The starting design was a minibinder of 67 residues, modelled against a HAD hydrolase-like protein from Clostridiaceae. It sat with its single strand paired along a strand of the target and its third helix lying across the neighbouring sheet. Nothing here was measured: the structures and all effects on binding were computed.

Target sequence: MIKGVIFDLDGVLVSTDELHYEAWKRLAEELGIDNFTKEDNEKQRGVSRMESLEVVLQKGNKEYSQEEKVVLADRKNSYYVEMLQKLDSSALLNGAVETLKMLREKGYKTAVGSASKNAPLIIEKTGLSPLIDKISCGLDITKSKPDPEVL

Starting binder sequence: QILHGFAMEVEEDKDYDPKNDEKNYKRFSKRFKKALKKNKELEKLMTDEEIELMAKLYFKLYKEFMK

Co-folded model of the target and the binder:
Amino acid sequence: MIKGVIFDLDGVLVSTDELHYEAWKRLAEELGIDNFTKEDNEKQRGVSRMESLEVVLQKGNKEYSQEEKVVLADRKNSYYVEMLQKLDSSALLNGAVETLKMLREKGYKTAVGSASKNAPLIIEKTGLSPLIDKISCGLDITKSKPDPEVL
Amino acid sequence: QILHGFAMEVEEDKDYDPKNDEKNYKRFSKRFKKALKKNKELEKLMTDEEIELMAKLYFKLYKEFMK
Repeated sequence: MIKGVIFDLDGVLVSTDELHYEAWKRLAEELGIDNFTKEDNEKQRGVSRMESLEVVLQKGNKEYSQEEKVVLADRKNSYYVEMLQKLDSSALLNGAVETLKMLREKGYKTAVGSASKNAPLIIEKTGLSPLIDKISCGLDITKSKPDPEVL
Repeated sequence: QILHGFAMEVEEDKDYDPKNDEKNYKRFSKRFKKALKKNKELEKLMTDEEIELMAKLYFKLYKEFMK
């Protein structure tokens, strides 16, 4: 007896890959790194946010303390959140809306569970809000501790 | 961010006790971790702490479905 389905957000219902790339590229440019490419961005797929930062920093000449790295990762996130304000339905993955509609027509509950604190904003901007019954999202991503990005 | 391709069907839990979150979570987290292990790529990308965090996030939603 299925009562509903819980979906992860990124890579399941939406893709934010391009915005992540643009946010990292903006950070790189501010650090004087002008050769950050999509090939570099591919190395960031499926890794932690701090590991993603290392992919950027490897292309530069400067070393940073762990505390400075947390600040840089937070700065990239602020750029990403800024870009999320312009997100729209073009970020929806094929079949996401149709699947959610089908489940709801069958009487199933639909929910999103995401480690990202940005999940409510993404759901709003992509037009998913009427198709999602509940959202559970991560902790504050501005924490400076090196926990595994308890977002 | 990190997780690819994960969705979890929530079935009715005949043993669900709304007054005993510890027991409910213990059963749920086992199911969650078993479902996650079927996605070997995703399991490789997560630390034990990240897995536990996701289990807790999903448990909040699981409880909503049991109401």

The binder's Phe6, Met8, Val10 and Glu12 made backbone hydrogen bonds along the target's first strand and its flanks, from Asp8 back to Met1. On the third helix, the binder's Tyr58, Leu61 and Phe65 gathered around the target's Ile6 and covered nearby residues such as Ala111 and Gly113. Each design was made from the best one so far, the template, and compared with it.

The first design carried I2P, V10I, D15N and L45M, and its predicted binding was enhanced. The binder's Ile10 kept the backbone bonds that valine had made to the target's Lys3 and Gly4, and still rested on Ile6. Isoleucine is β-branched like valine, and its extra carbon may have filled that spot better. Elsewhere, Pro2 gave up a faint contact with the target's loop around Val47, position 15 stayed clear of the target, and Met45 only brushed the target's Gly46, where leucine had sat more firmly. These contacts did not explain the gain, and no one mutation could be credited. All four went into the template.

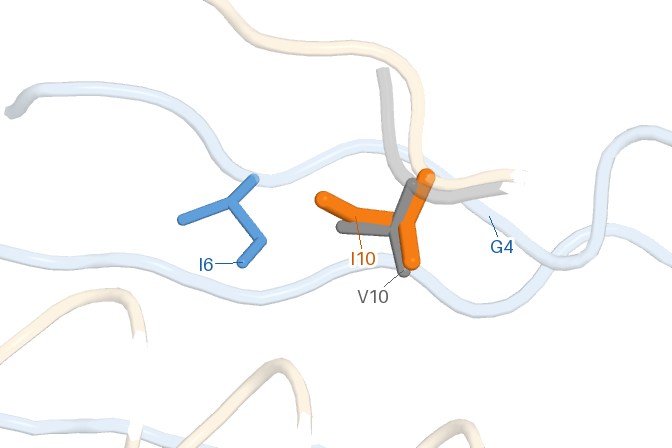
V10I beside the target's Gly4 and Ile6, with the old side chain in gray, the new one in orange and target residues in blue. The close-ups each come from a single predicted structure, whose polar contacts are dashed; the text goes by what most predictions agree on, which may be fewer bonds.

When E64R was introduced, the computed verdict was a severe impairment. The binder's Glu64 had only grazed the target's Lys109 and Lys134, yet with arginine there the binder could no longer be placed reliably. Putting a positive charge beside two lysines was a plausible cause, although there was no dependable structure to check it against. The template kept its glutamate.

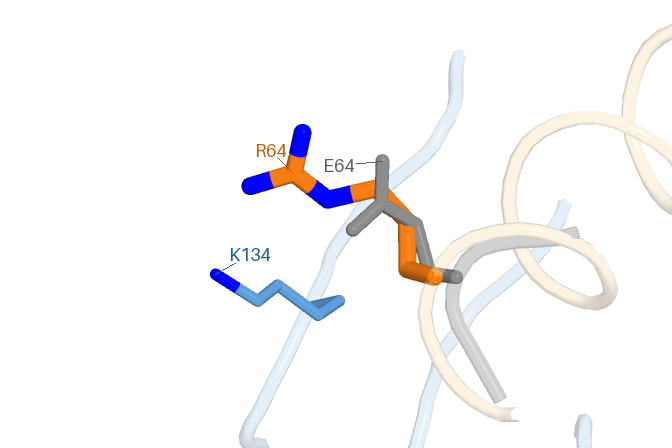
E64R near the target's Lys134.

With E9V in place, the binder was predicted to outbind the template. Position 9, in the binder's strand, lay against the target's Ile2 both before and after, and the binder's Phe65 picked up a contact with the target's Lys3. Valine favors strand geometry and offers an isoleucine a wholly nonpolar partner, so it probably suited this spot better than a charged glutamate. The mutation was carried forward.

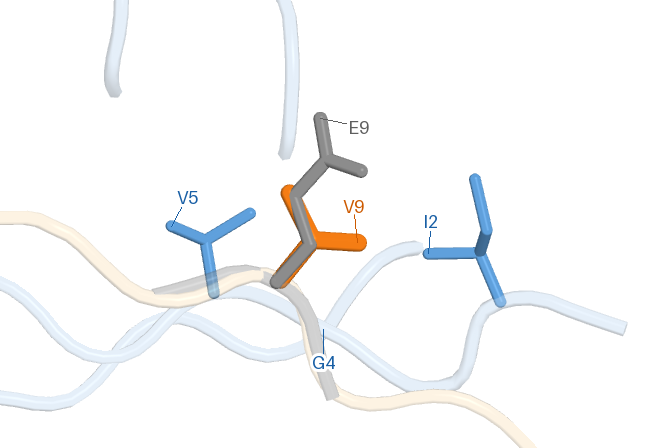
E9V with the target's Ile2, Gly4 and Val5.

The design combining F6Q, M8F, I10M and L61F showed greatly reduced binding in the prediction, with no trustworthy placement on the target. Three of the mutations fell on binder residues whose backbones had paired with the target's strand, and the fourth enlarged the leucine that sat among the target's Ile6, Ala111 and Ser136. Strand and helix were thus altered together, and I could not separate their effects. The design was dropped.

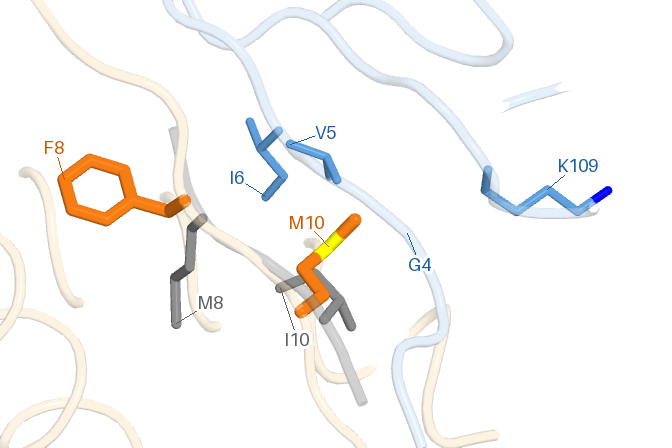
I10M and M8F with the target's Gly4, Val5, Ile6 and Lys109.

For V9S, L61H, E64D and K67F, predicted binding went down sharply, and the binder's position became uncertain. Serine removed the nonpolar partner of the target's Ile2, while histidine put a polar ring where the binder's Leu61 had covered Ile6 and Ala111. Either could have been costly. Asp64 kept the charge on a shorter side chain, and the binder's Lys67 had had no lasting contact to lose. The template stood.

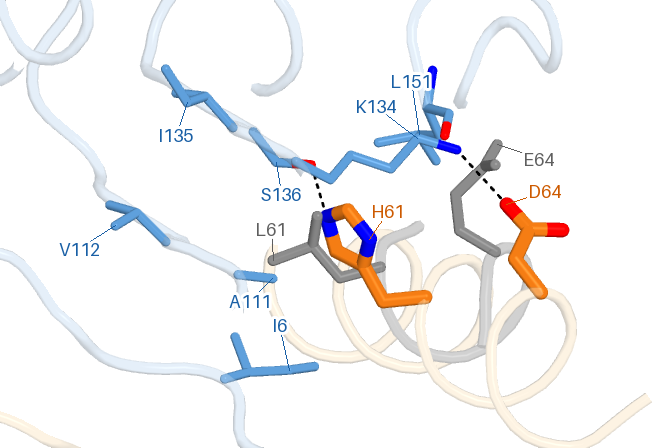
L61H and E64D with the target's Ile6, Ala111, Lys134 and Ser136.

The next design carried I10W, E11D, E12Q and Y58N, and its modelled binding was greatly diminished. No credible complex emerged. Tryptophan may have been too large for the place the binder's Ile10 held against the target's Ile6. Asparagine, meanwhile, removed the ring of Tyr58, which had lain on the target's Ile6 and Gly113 and hydrogen-bonded to the backbone of Asp8. The milder changes at positions 11 and 12 affected residues touching the target's N-terminus. None was kept.

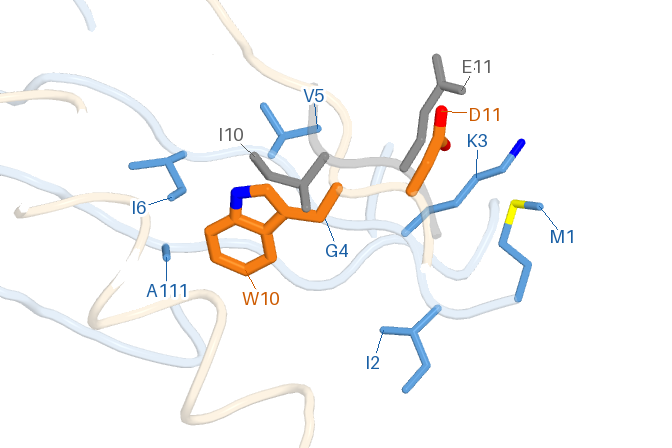
I10W and E11D along the target's Met1 to Ile6, with Ala111.

When M8D, E11P, E50K and L57Y were introduced, the prediction was a heavy loss of binding, without a well-defined complex. Aspartate and proline are both poor strand formers, and they replaced binder residues that had paired with the target's Ile6 and touched its Ile2, respectively. I suspected that the strand had suffered. However, tyrosine also added bulk where the binder's Leu57 had met the target's Ser136 and Cys137. Glu50 had made no persistent contact in the template, which remained unchanged.

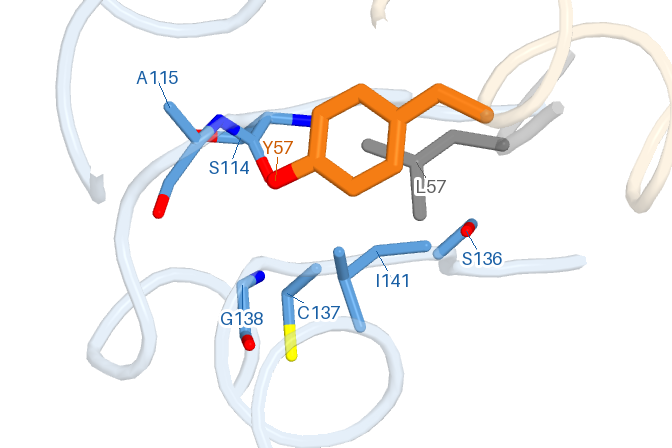
L57Y among the target's Ser114, Ala115, Ser136, Cys137 and Ile141.

With G5M, I10F, M54N and Y62L in place, the binder was expected to fall far short of the template, and its docking was unresolved. Phenylalanine put an aromatic ring at position 10, where crowding against the target's Ile6 was a possibility. Asparagine replaced the methionine that had rested on the target's Ala115. The binder's Gly5 and Tyr62 had touched the target only lightly, but they could have mattered to the binder's own shape. This design was also set aside.

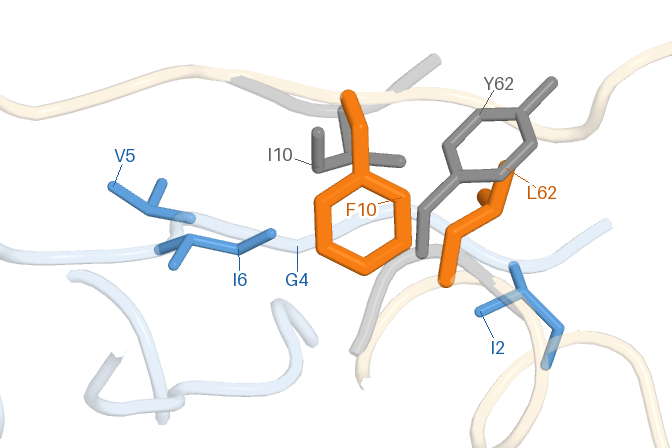
I10F and Y62L with the target's Ile2, Gly4, Val5 and Ile6.

The A7L, E12Q, F65H and K67L design showed much weaker predicted binding and could not be positioned with any certainty. The binder's Phe65 had covered a broad patch, from the target's Lys3 through Ile6 and across to Lys109 and Ala111, which a smaller, more polar histidine would probably cover less well. Leucine also added bulk where the binder's Ala7 had met the target's Phe7. With the changes at positions 12 and 67 present too, the cause stayed open, and the template was retained.

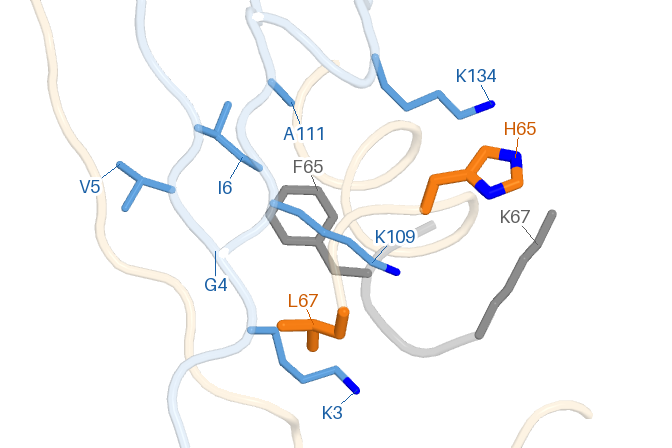
F65H and K67L, with the variant laid onto the earlier design's pose, near the target's Lys3, Ile6, Lys109 and Ala111.

For L3P, F6L, M54K and Y58W, computed binding went up. The binder's Lys54 formed a salt bridge with the target's Asp8, whereas methionine had rested on Ala115. Trp58 kept tyrosine's contacts with the target's Ile6 and Gly113 and spread onto Phe7 and Asp8, while its hydrogen bond went to the backbone of Gly113 instead of Asp8. The binder's Leu6 kept the strand pairing and added a bond from its backbone to the target's Asp8. Pro3 just reached the target's Asp10, and the binder's Leu57 gained a contact with Ile141. A complementary charge and a broader ring were reasonable explanations, though neither was tested alone. This design became the template.

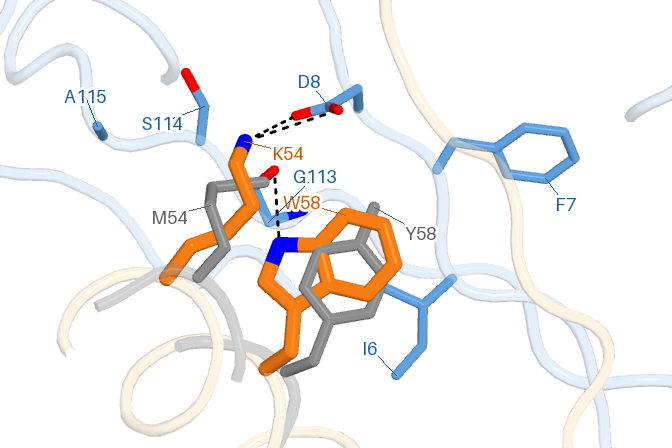
Y58W and M54K with the target's Ile6, Phe7, Asp8, Gly113 and Ala115.

The next design carried L61F alone, and its predicted binding was diminished. The ring kept leucine's contacts with the target's Ile6, Ala111, Lys134 and Ser136, and also reached Val112, Gly113 and Ile135. But the binder's Leu57, a turn away, lost both its backbone hydrogen bond to the target's Ser136 and its contact with Ile141. The larger side chain seemed to have nudged the helix out of its seat, so touching more of the target did not help. Leucine stayed.

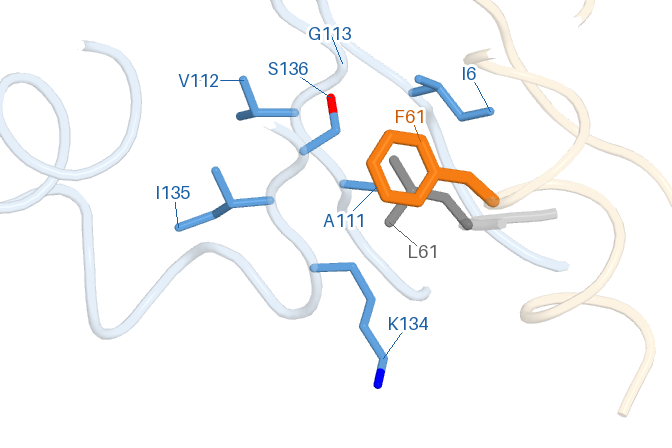
L61F among the target's Ile6, Ala111, Gly113, Lys134 and Ser136.

When A7R, V9R, E49V and K54E were introduced, the modelled verdict was an impairment. The binder's Glu54 put a negative charge beside the target's Asp8 in place of the salt bridge, and Leu6 lost its extra bond to that aspartate. Arg9 only skimmed the target's Ile2, where valine had fitted closely. Arg7 still lay on the target's Phe7, and Val49 gave up a marginal contact with Lys145. Repulsion and looser packing were both likely contributors, and the design was not kept.

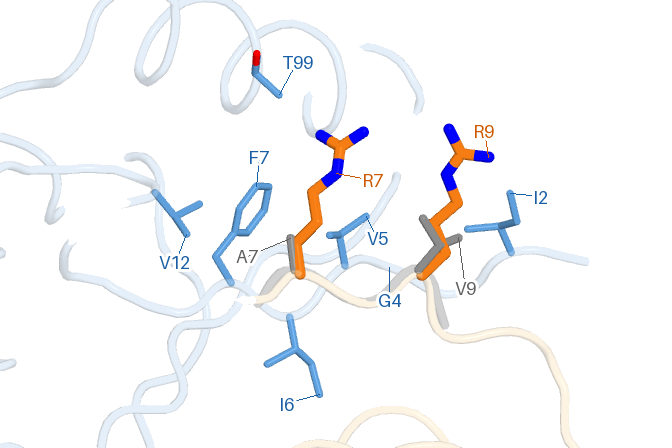
A7R and V9R with the target's Ile2, Gly4, Val5 and Phe7.

With L6F, I10V, K54M and W58Y in place, the binder was predicted to underperform the template. These mutations restored the starting residues at all four positions. The strand pairing survived, but the salt bridge to the target's Asp8 and the extra bond from binder position 6 disappeared. Tyr58 returned to its narrower footprint on the target's Ile6 and Gly113. The result supported the template's four residues as a group, without ranking them, and they were retained.

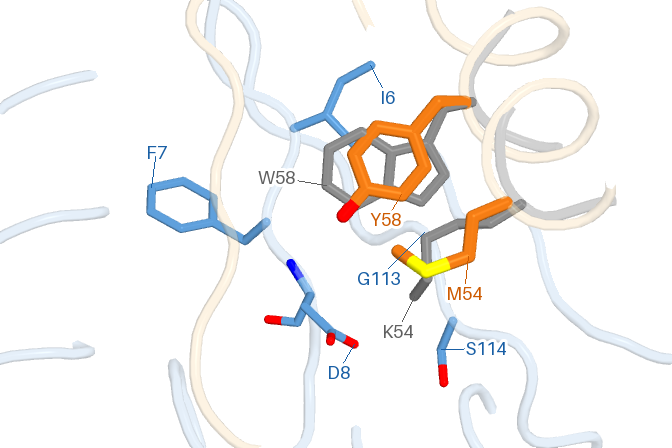
W58Y and K54M with the target's Ile6, Phe7, Asp8 and Gly113.

The I10S, L61S, E64W and K67Y design showed a large drop in computed binding. The binder's Ser10 kept its backbone bonds but no longer covered the target's Ile6. Ser61 still touched Ile6 and hydrogen-bonded to the target's Ser136, but lost Ala111 and Lys134, and Leu57 lost its own bond to Ser136. Trp64 lay on the target's Lys109, Asp133 and Lys134 without the backbone bond that Glu64 had made to Lys109, and Tyr67 made no lasting contact. The new contacts apparently could not make up for stripping nonpolar bulk from the core. The template was unchanged.

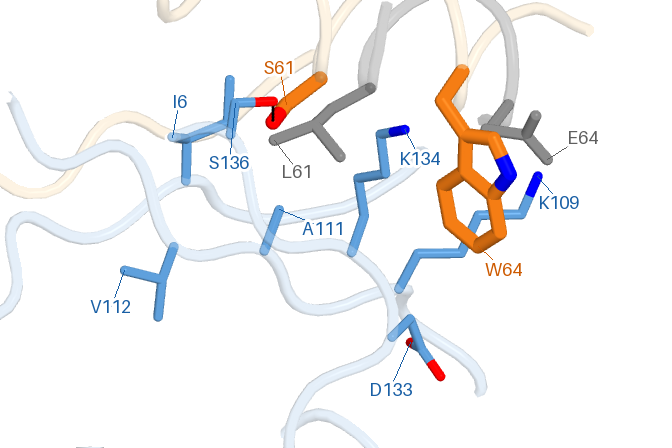
L61S and E64W with the target's Ile6, Lys109, Ala111, Lys134 and Ser136.

For L57I, predicted binding stayed about where it was. Isoleucine kept the backbone bond to the target's Ser136 and the contacts with Ala115 and Ile141, and added neighbours including Gly113, Ser114 and Cys137. The binder's Pro2, meanwhile, lost its contact with the target's Asp10. Position 57 seemed to accept either aliphatic shape, and with no clear gain the template kept leucine.

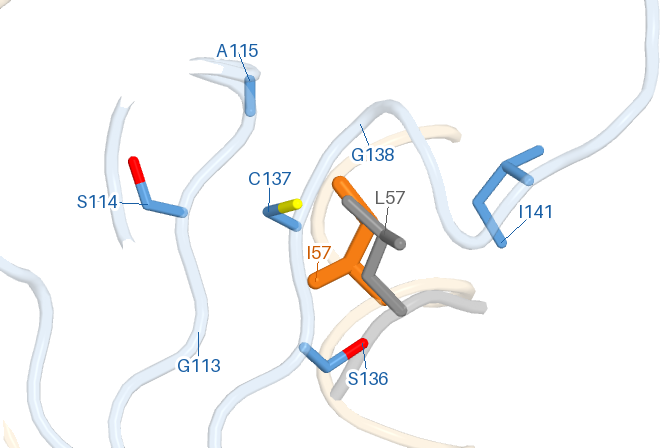
L57I with the target's Gly113, Ala115, Ser136, Cys137 and Ile141.

Another design carried L61K, and its modelled binding was greatly diminished. The lysine still touched the target's Ile6, but it left Ala111, Lys134 and Ser136 to reach Cys137 and hydrogen-bond to the backbone of Ile135. The binder's Leu57 lost its bond to the target's Ser136, and Leu53 came away from Ile141. Placing a charge in this largely nonpolar site probably cost more than the new bond returned. Leucine again stayed.

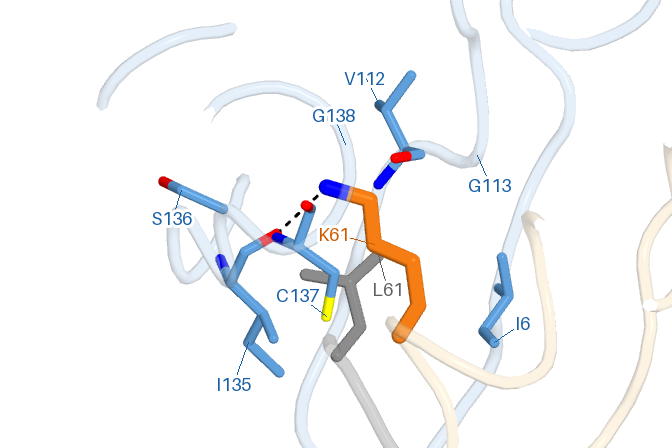
L61K with the target's Ile6, Ile135, Ser136 and Cys137.

When K60E was introduced, the prediction was essentially no change. The binder's Lys60 had made only glancing contact with the target's Ser136 and Asp140, and glutamate kept just the one with Ser136. That a charge reversal mattered so little suggested an exposed position at the rim of the interface. It was not adopted.

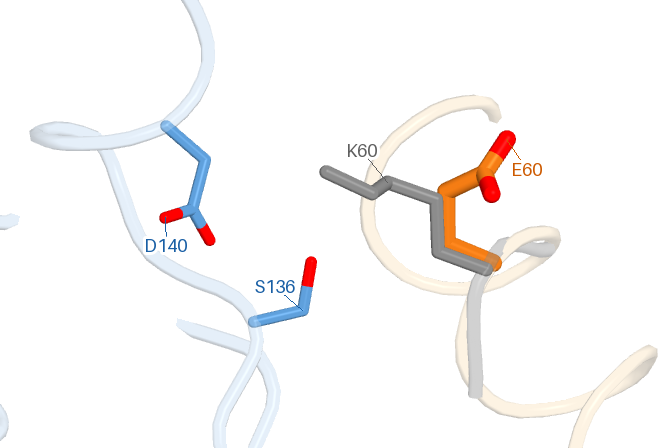
K60E near the target's Ser136 and Asp140.

The best design overall was therefore the template that carried I2P, L3P, F6L, E9V, V10I, D15N, L45M, M54K and Y58W. It was predicted to bind far better than the start, with a confidently modelled interface.

Final binder sequence: QPPHGLAMVIEEDKNYDPKNDEKNYKRFSKRFKKALKKNKELEKMMTDEEIELKAKLWFKLYKEFMK

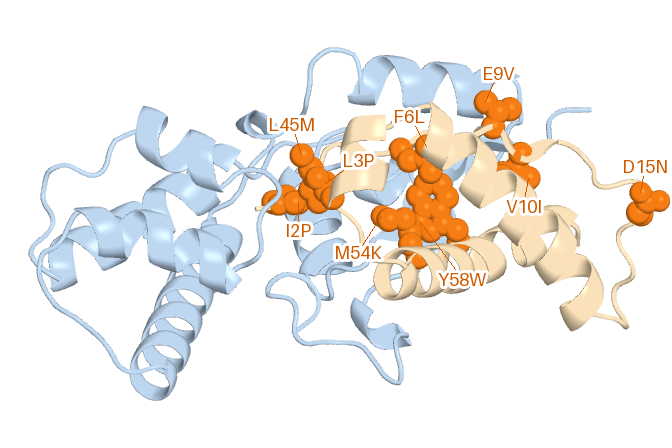
The whole final complex, with the target in pale blue, the binder in pale orange and the side chains that differ from the start as orange spheres.

Taken together, the predictions favored a binder that paired its backbone with the target's first strand through positions 6, 8, 10 and 12, and buried the target's Ile6 under nonpolar side chains. On the binder's strand, that meant valine at 9 against the target's Ile2 and a β-branched aliphatic residue at 10. On its helix, it meant leucine or isoleucine at 57, leucine at 61, and the ring of Phe65 over the target's Gly4 and Ala111. Around the target's Asp8 and Gly113, the predictions favored the binder's Leu6, Lys54 and Trp58, though only as a set, while position 60 tolerated either charge.

The clearest things to avoid were phenylalanine or lysine at binder position 61, and arginine at 64 beside the target's Lys109 and Lys134. Designs with an acid facing the target's Asp8, poor strand formers in the paired strand, or aromatic or small polar residues at 10 also fared badly in the predictions, but always in company with other mutations.